The target was the large ribosomal subunit protein uL6 from Archaea, or possibly one domain of it.

Target sequence: MAKIDVIDKEVKIPEGVSLKLKDNVLTVKGPKGELKRRFYHSRITFSLEKGVLRVHCDNPNRTEMGLAGTWAAHVRNMCRGVTEGFHYQMKIIFSHFPIKTSGKGSELVVENFLGERHPRKAKILEGVTAKISGDVINLEGIDKEKVGQTAANIEKATVIKNYDTRVFRDGIYLVSRGD

The site lay in the target's loops, and the starting design was a 63-residue minibinder that approached it with two helices.

Starting binder: QNLEEMVKDFEDYEDMRFAFIRLFSYIQDQYEAGNISREEMLQLRRKYYRKFEREREVMDRQQ

Here is the predicted structure of the unmutated complex.
């Protein structure tokens, strides 16, 4: 494997977005809001110049090369979140027991799942909005990780246990990340 | 198979629920095997879902 002397990944800052780096905490502010994330590694640095954020590492090993890419992706997602937002779509699937869903405070409530007496519940993380329209649930928010975790919470709440899943595929499933 | 025999004499809610789950699986299997038509399958599904709702209502009152 060829040895790489330096990694210097460039993240272009979109129009209308401002970045501030203080005490290893990156603050990203845009039209839809503000996100903060701590980035720390002894050998990986951020530098912030006009219009560009750079992720730099001298003589990176394989792990450091991966982290630099991950950090750049996180910054890009934060910039996209505060400008466009993230929009995930989930589909409600049932065979025989019509599922009823509703939002109740910080929870998504799923009733009549496989005929169960008690509803299943999934936490909707702060900053995430769940909009239910027929058999579709739209999740929206500026924090990609919170939108994704909320989708995962909903999928996990409707996991089928103690059943032959070849016969029953009831659940609420992520079908689009807006891409 | 007598479908009514599959969904009677329940010990509790979970027993009743599992009985209906097994019944719906059986109906689906009969359709996939070609033993009943799509229309027959849909009619049976509607009939027994209404029965499930009635049984659920009865058990909810007993709680």
């Amino acid at each position: 494997m060829a040895k790489i002397d330096v990694i210097d990944k460039e993240v272009k800052i979109p129009e209308g977005v401002s970045l501030k780096l203080k005490d290893n905490v990156l603050t990203v502010k845009g039209p839809k809001g503000e996100l903060k994330r701590r980035f720390y590694h002894s050998r990986i640095t951020f530098s912030l110049e006009k219009g560009v954020l750079r992720v730099h590492c001298d003589n990176p090993n394989r792990t450091e090369m991966g982290l630099a890419g991950t950090w750049a992706a996180h910054v890009r997602n934060m910039c996209r979140g505060v400008t466009e937002g993230f929009h995930y779509q989930m589909k409600i699937i049932f065979s025989h027991f019509p599922i009823k869903t509703s939002g109740k405070g910080s929870e998504l409530v799923v009733e009549n799942f496989l005929g169960e007496r008690h509803p299943r519940k999934a936490k909707i993380l702060e900053g995430v909005t769940a909009k239910i329209s027929g058999d579709v649930i739209n999740l929206e928010g500026i924090d990609k990780e919170k939108v994704g975790q909320t989708a995962a919470n909903i999928e996990k709440a409707t996991v089928i246990k103690n059943y032959d899943t070849r016969v029953f595929r009831d659940g609420i499933y992520l079908v689009s990340r807006g891409d | 198979q007598n479908l009514e025999e599959m969904v009677k004499d329940f010990e509790d809610y979970e027993d009743m629920r599992f009985a209906f789950i097994r019944l719906f699986s059986y109906i689906q299997d009969q359709y996939e095997a070609g033993n009943i038509s799509r229309e027959e399958m849909l009619q049976l599904r509607r009939k027994y879902y209404r029965k499930f709702e009635r049984e659920r209502e009865v058990m909810d009152r007993q709680q």

On the target, the site comprised Ser95 to Pro98, Asn112, Leu114 to Arg117, Tyr163, and Arg166 to Phe168, a mix of aromatic rings, polar side chains and backbone groups. All structures and binding changes described here were computed, with nothing measured in the lab. Each round applied replacements to the working design, meaning the best binder up to that point, and was judged against it.

## Round 1: positions 24 and 52

The binder received p.Phe24Thr + p.Phe52Asn. Phe24, in helix 1, had rested against the target's His96 and Phe97, and Phe52, in helix 2, against Phe97 and Gly115. Predicted binding was sharply reduced, and the pair was dropped. The variant could not be placed reliably on the target. Small polar side chains probably left Phe97 poorly covered, although the effects of the two replacements could not be separated.

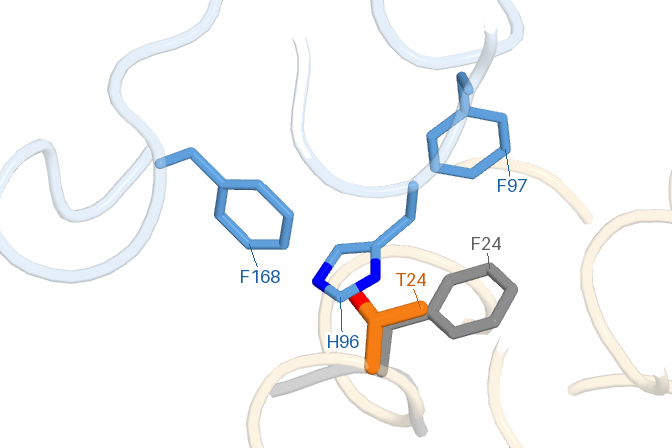
The p.Phe24Thr variant is laid onto the earlier pose near target His96, Phe97 and Phe168, with the old side chain gray, the new one orange and target residues blue. The close-ups each come from a single predicted structure, whose polar contacts are dashed; the text goes by what most predictions agree on, which may be fewer bonds.

## Round 2: positions 17 and 49

Next came p.Arg17Leu + p.Tyr49His. In helix 1, Arg17 had hydrogen bonded to the target's Leu114 backbone and Tyr163 while lying along Gly115 and Glu116. In helix 2, Tyr49 had touched target Phe97 and Pro98 and hydrogen bonded to Asn112. The variant came out far behind in the prediction, with no dependable binding arrangement, and was discarded. Leucine has no side-chain hydrogen bond donor and histidine is shorter than tyrosine, so either could have been responsible.

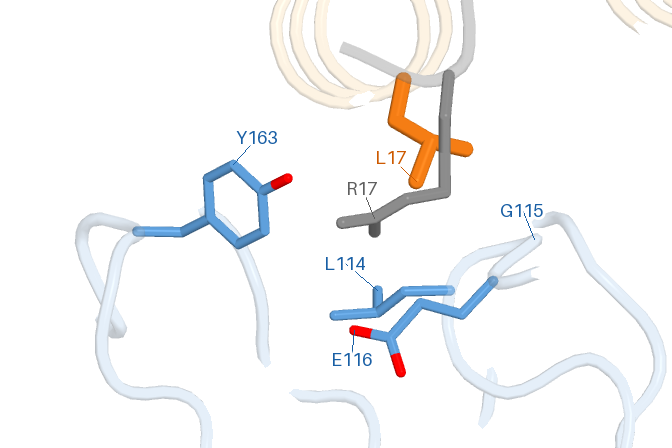
Replacement p.Arg17Leu is shown with target Leu114, Gly115, Glu116 and Tyr163.

## Round 3: positions 18 and 42

This round combined p.Phe18His + p.Leu42Glu. Phe18, in helix 1, had leaned on the target's Tyr163, while Leu42, in helix 2, had no persistent target contact. The pair ranked higher and entered the working design.

His18 now hydrogen bonded to Tyr163, and the binder's Arg17 gave up its own bond to that residue. Glu42 made no lasting contact. Histidine retains a flat ring while adding nitrogens that can pair with a tyrosine hydroxyl, which may explain the gain, but a contribution from Glu42 remained possible.

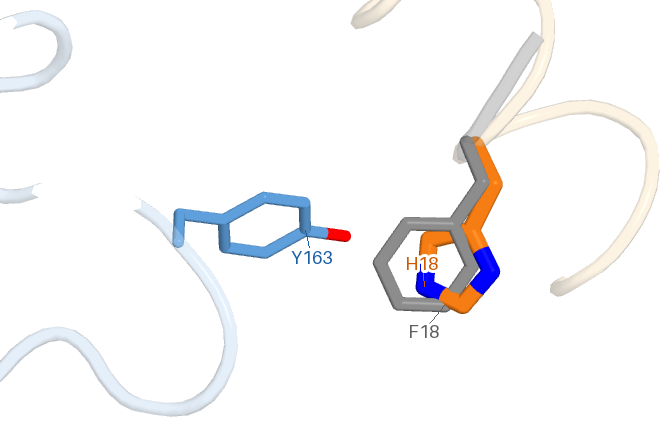
Replacement p.Phe18His is shown beside target Tyr163.

## Round 4: position 49

A single replacement, p.Tyr49Lys, removed the binder ring that met target Phe97 and Pro98 and the hydroxyl that reached Asn112. It was expected to reduce affinity greatly and was not kept. No convincing complex emerged. Lysine can donate hydrogen bonds, but its flexible, charged chain is probably a poor substitute for a broad ring against phenylalanine and proline.

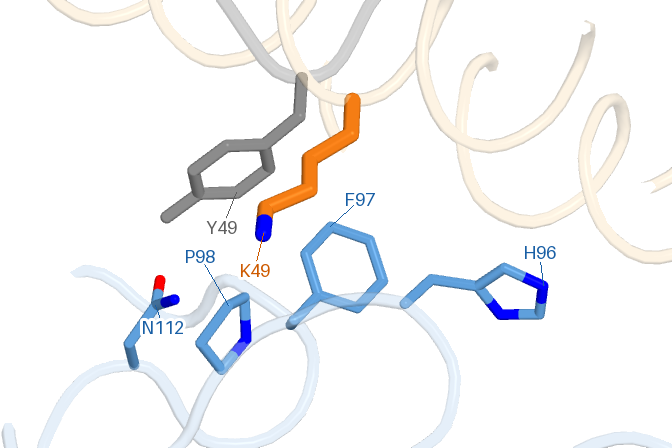
Replacement p.Tyr49Lys is shown with target His96, Phe97, Pro98 and Asn112.

## Round 5: positions 11 and 29

The replacements p.Glu11Lys + p.Asp29Glu fell in a binder loop and in helix 1, respectively, and neither original residue touched the target consistently. Predicted binding was improved, so both were carried forward. The new residues had no stable target contacts either, leaving the gain unexplained by the interface. A shift in overall charge or glutamate's greater preference for helices might have helped.

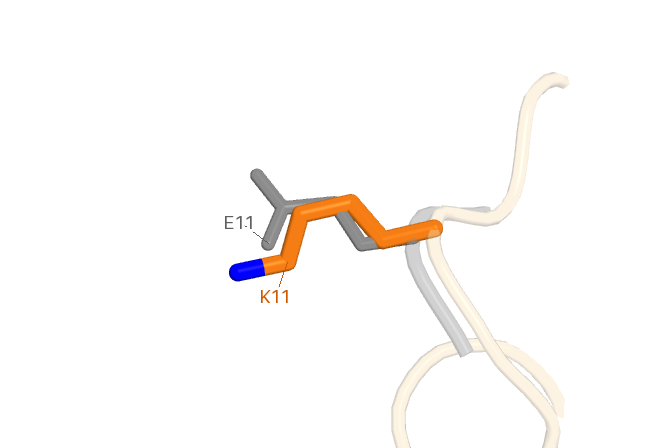
Replacement p.Glu11Lys is shown, with no target residue near enough to be drawn.

## Round 6: position 59

With p.Met59Phe, the change was to a helix 2 residue whose backbone hydrogen bonded to the target's Arg117. Predicted binding was essentially unchanged, and the working design kept methionine. Phe59 made the same bond, as might be expected of a contact that does not use the binder's side chain.

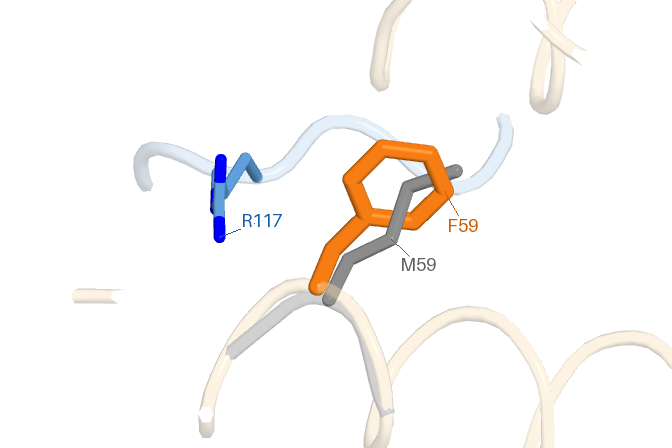
Replacement p.Met59Phe is shown next to target Arg117.

## Round 7: positions 17 and 49

In p.Arg17Phe + p.Tyr49Asn, the binder exchanged the arginine lying along target Leu114 to Glu116 and the tyrosine contacting Phe97, Pro98 and Asn112. This variant ranked much lower and was set aside. Its position on the target was uncertain. Phenylalanine cannot reproduce arginine's hydrogen bond, and asparagine, like histidine and lysine before it, lacks tyrosine's large ring. Both losses plausibly mattered.

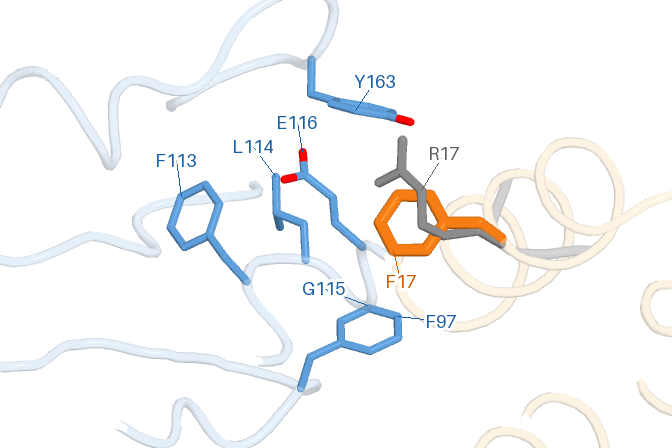
The p.Arg17Phe variant is laid onto the earlier pose, with target Phe97, Phe113, Leu114, Gly115, Glu116 and Tyr163.

## Round 8: position 41

The replacement p.Met41Tyr altered a helix 2 residue that had no regular contact with the target. It was expected to enhance affinity and joined the working design.

Tyr41 settled against the target's His96. The binder's Gln28 also gained a hydrogen bond to His96, and Arg45 recovered a bond to the Ser95 backbone that had been present at the start. The added ring probably helped enclose His96 and organize the polar contacts around it. Because it came alone, this replacement could be credited with the gain.

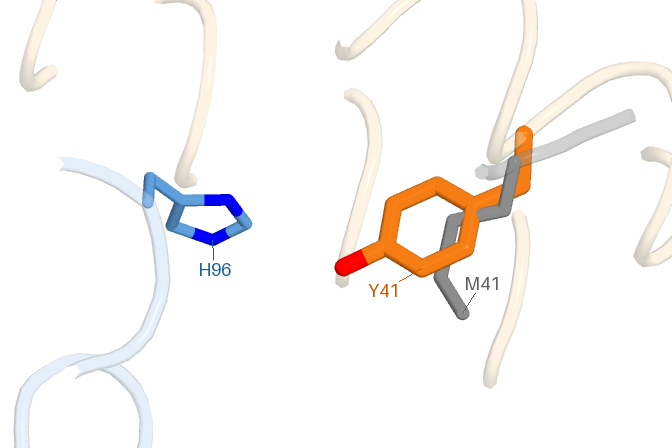
Replacement p.Met41Tyr is shown beside target His96.

## Round 9: positions 17 and 63

Here the binder carried p.Arg17Tyr + p.Gln63Ala. Arg17 had been bonded to the target's Leu114 backbone, whereas Gln63, at the binder's C-terminus, only grazed target Arg117. The prediction put this variant far behind, and it was rejected. No trustworthy pose was obtained. Position 17 seemed the likelier cause given its closer involvement, suggesting that a hydroxyl on a rigid ring could not stand in for arginine's flexible, charged donor.

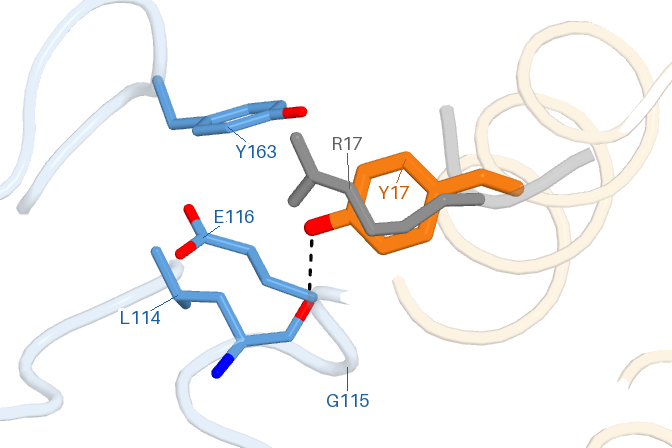
Replacement p.Arg17Tyr is shown with target Leu114, Gly115, Glu116 and Tyr163.

## Round 10: positions 45 and 56

Two helix 2 arginines changed in p.Arg45Val + p.Arg56Glu. Arg45 had lain against target His96 and hydrogen bonded to it and to the Ser95 backbone, while Arg56 had bonded to Asn112. The pair ranked lower, so both arginines stayed.

Val45 still touched His96 but could not form those hydrogen bonds. Glu56 left Asn112 for a salt bridge with target Arg117, and the binder's Met59 lost its backbone bond to that arginine. Elsewhere, binder Gln28 gained a bond to the target's Val167 backbone, and Tyr41 one to His96. The new interactions apparently did not make up for those lost.

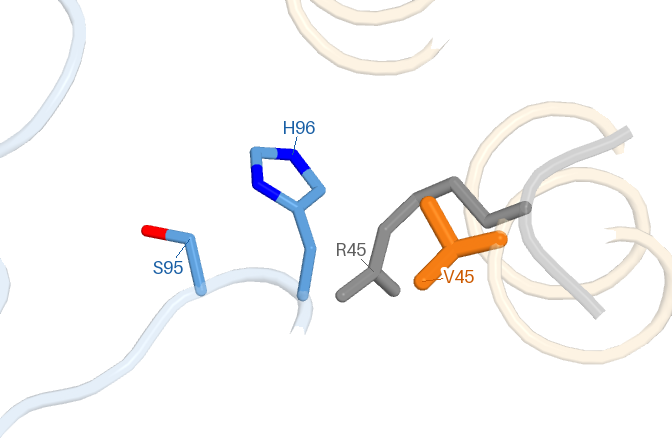
Replacement p.Arg45Val is shown with target Ser95 and His96.

## Round 11: positions 56 and 60

Also in helix 2, p.Arg56Asp + p.Asp60Tyr replaced the binder's hydrogen bond partner for target Asn112 and its salt bridge partner for Arg117. A large reduction in affinity was expected, and neither was retained. The model found no credible placement. Aspartate was probably too short to reach Asn112, and tyrosine offered Arg117 no negative charge.

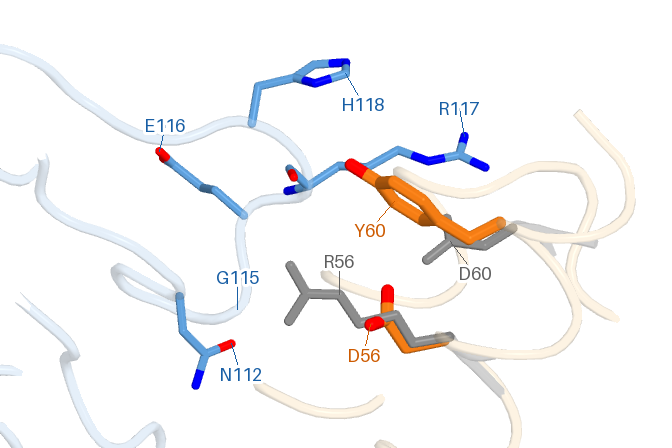
The p.Arg56Asp + p.Asp60Tyr variant is laid onto the earlier pose, with target Asn112, Gly115, Glu116, Arg117 and His118.

## Round 12: positions 17 and 45

The pair p.Arg17Val + p.Arg45Tyr changed the binder arginines that bonded to the target backbone at Leu114 and Ser95, respectively. Predicted binding fell steeply, leaving the working design as it was. The complex was too uncertain for contacts to be read. Losing long hydrogen bond donors from both helices may have loosened the hold on two target loops at once.

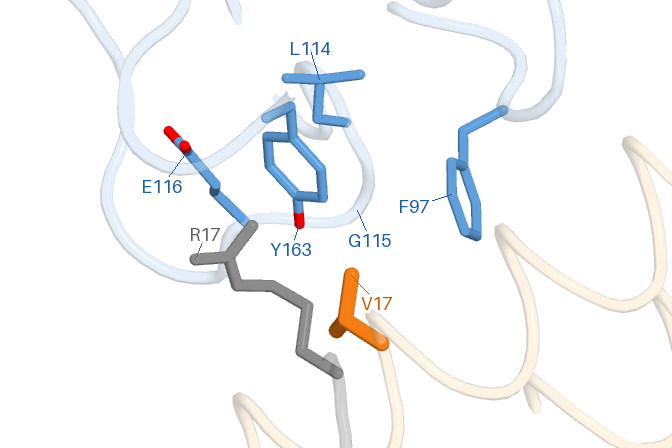
Replacement p.Arg17Val is shown with target Phe97, Leu114, Gly115, Glu116 and Tyr163.

## Round 13: position 17

On its own, p.Arg17Ser shortened the binder side chain that ran along target Gly115 and Glu116 to the Leu114 backbone. It came out far behind in the prediction and was not adopted. Again there was no reliable pose, so changing Arg17 alone was enough to disrupt the modelled complex. Taken with the leucine, phenylalanine, tyrosine and valine variants, this suggested a need for reach, hydrogen bond donation and perhaps positive charge together.

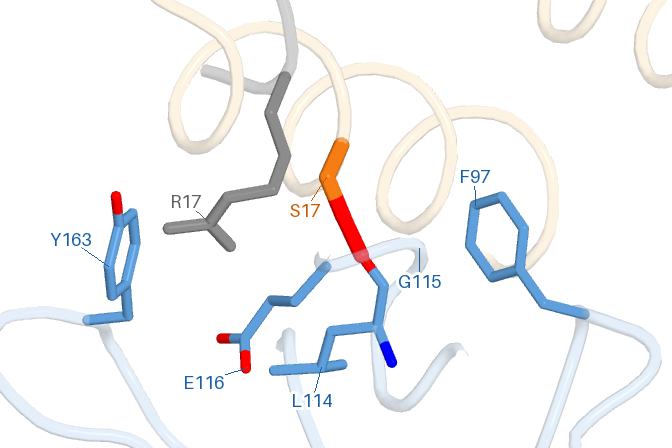
Replacement p.Arg17Ser is shown with target Phe97, Leu114, Gly115, Glu116 and Tyr163.

## Round 14: position 21

The replacement p.Ile21Leu concerned a helix 1 residue nestled among the target's Phe97, Tyr163 and Phe168. The two designs ranked about equally, and isoleucine remained. Leu21 touched the same rings, suggesting that this hydrophobic patch accepted either branching pattern at that size.

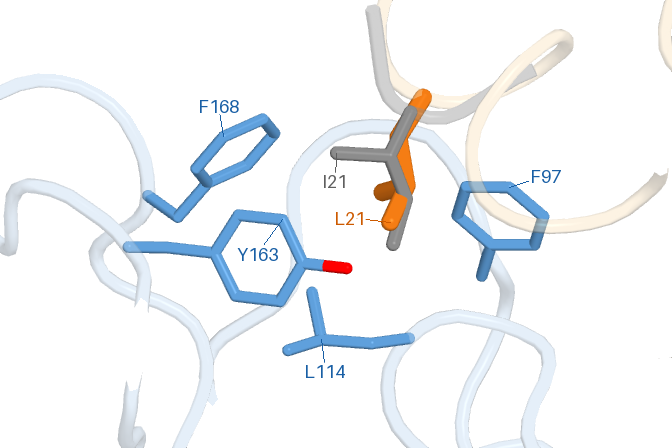
Replacement p.Ile21Leu is shown with target Phe97, Leu114, Tyr163 and Phe168.

## Round 15: positions 21 and 59

In p.Ile21Tyr + p.Met59Leu, the binder changed both the residue among the target's aromatic rings and the one whose backbone bonded to Arg117. Predicted binding was reduced, and the pair was left out.

Leu59 preserved the backbone bond. Tyr21 kept Phe97 and Phe168 but traded Tyr163 for His96. The binder's Gln28 and Arg45 lost their hydrogen bonds to His96, and Arg45 also lost its bond to Ser95. In exchange, binder Ser25 bonded to His96, Gln28 rested against it, and Tyr13 touched target Glu116. The bulkier tyrosine probably disturbed the network around His96, though it was not tested alone.

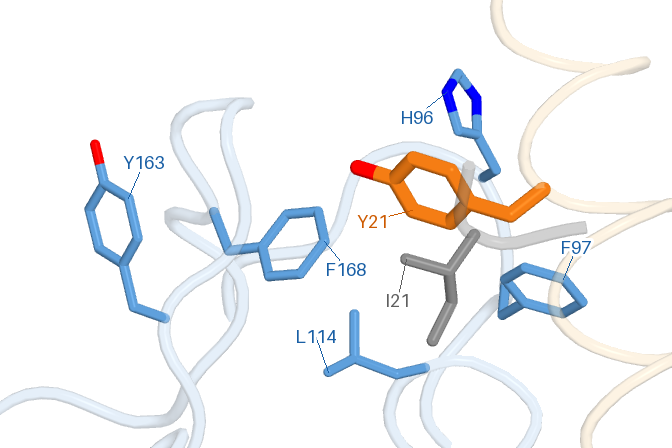
Replacement p.Ile21Tyr is shown with target His96, Phe97, Leu114, Tyr163 and Phe168.

## The resulting design

The best design was the one from round 8, carrying p.Glu11Lys + p.Phe18His + p.Asp29Glu + p.Met41Tyr + p.Leu42Glu. It ranked far higher than the start, and its interface was predicted with confidence.

Final binder: QNLEEMVKDFKDYEDMRHAFIRLFSYIQEQYEAGNISREEYEQLRRKYYRKFEREREVMDRQQ

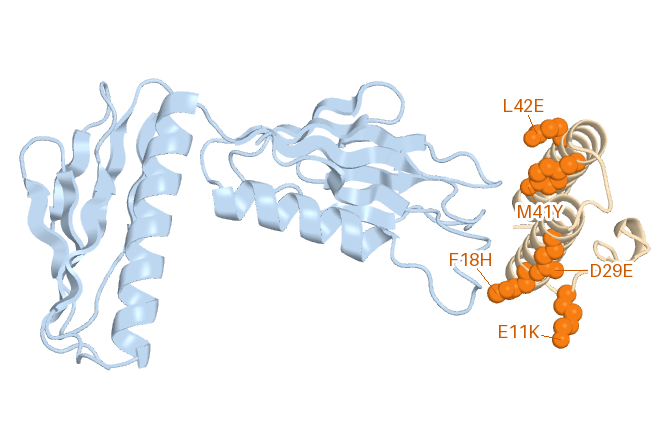
The whole final complex is shown with the target pale blue, the binder pale orange and side chains that differ from the start as orange spheres.

## What the target wanted

The predictions favored a hydrophobic center around target Phe97, formed by the binder's Phe24, Tyr49 and Phe52, with isoleucine or leucine at position 21. The clearest requirements were Tyr49, which combined a ring with a hydroxyl for target Asn112, and Arg17, a long donor reaching the Leu114 backbone.

Around that center, they favored binder Tyr41, Gln28 and Arg45 enclosing target His96, and a polar ring at position 18 facing Tyr163. Binder Arg56 bonded to Asn112 and Asp60 supplied a negative charge for Arg117. Tyr13, which was never varied, bonded to the target's Gly115 backbone, while position 59 worked through its own backbone and tolerated phenylalanine.

The changes to avoid, according to the predictions, were replacing Arg17 or Tyr49 and, on the evidence of paired replacements only, putting small polar residues at 24 and 52, a bulky ring at 21, or giving up the charged side chains at 45, 56 and 60.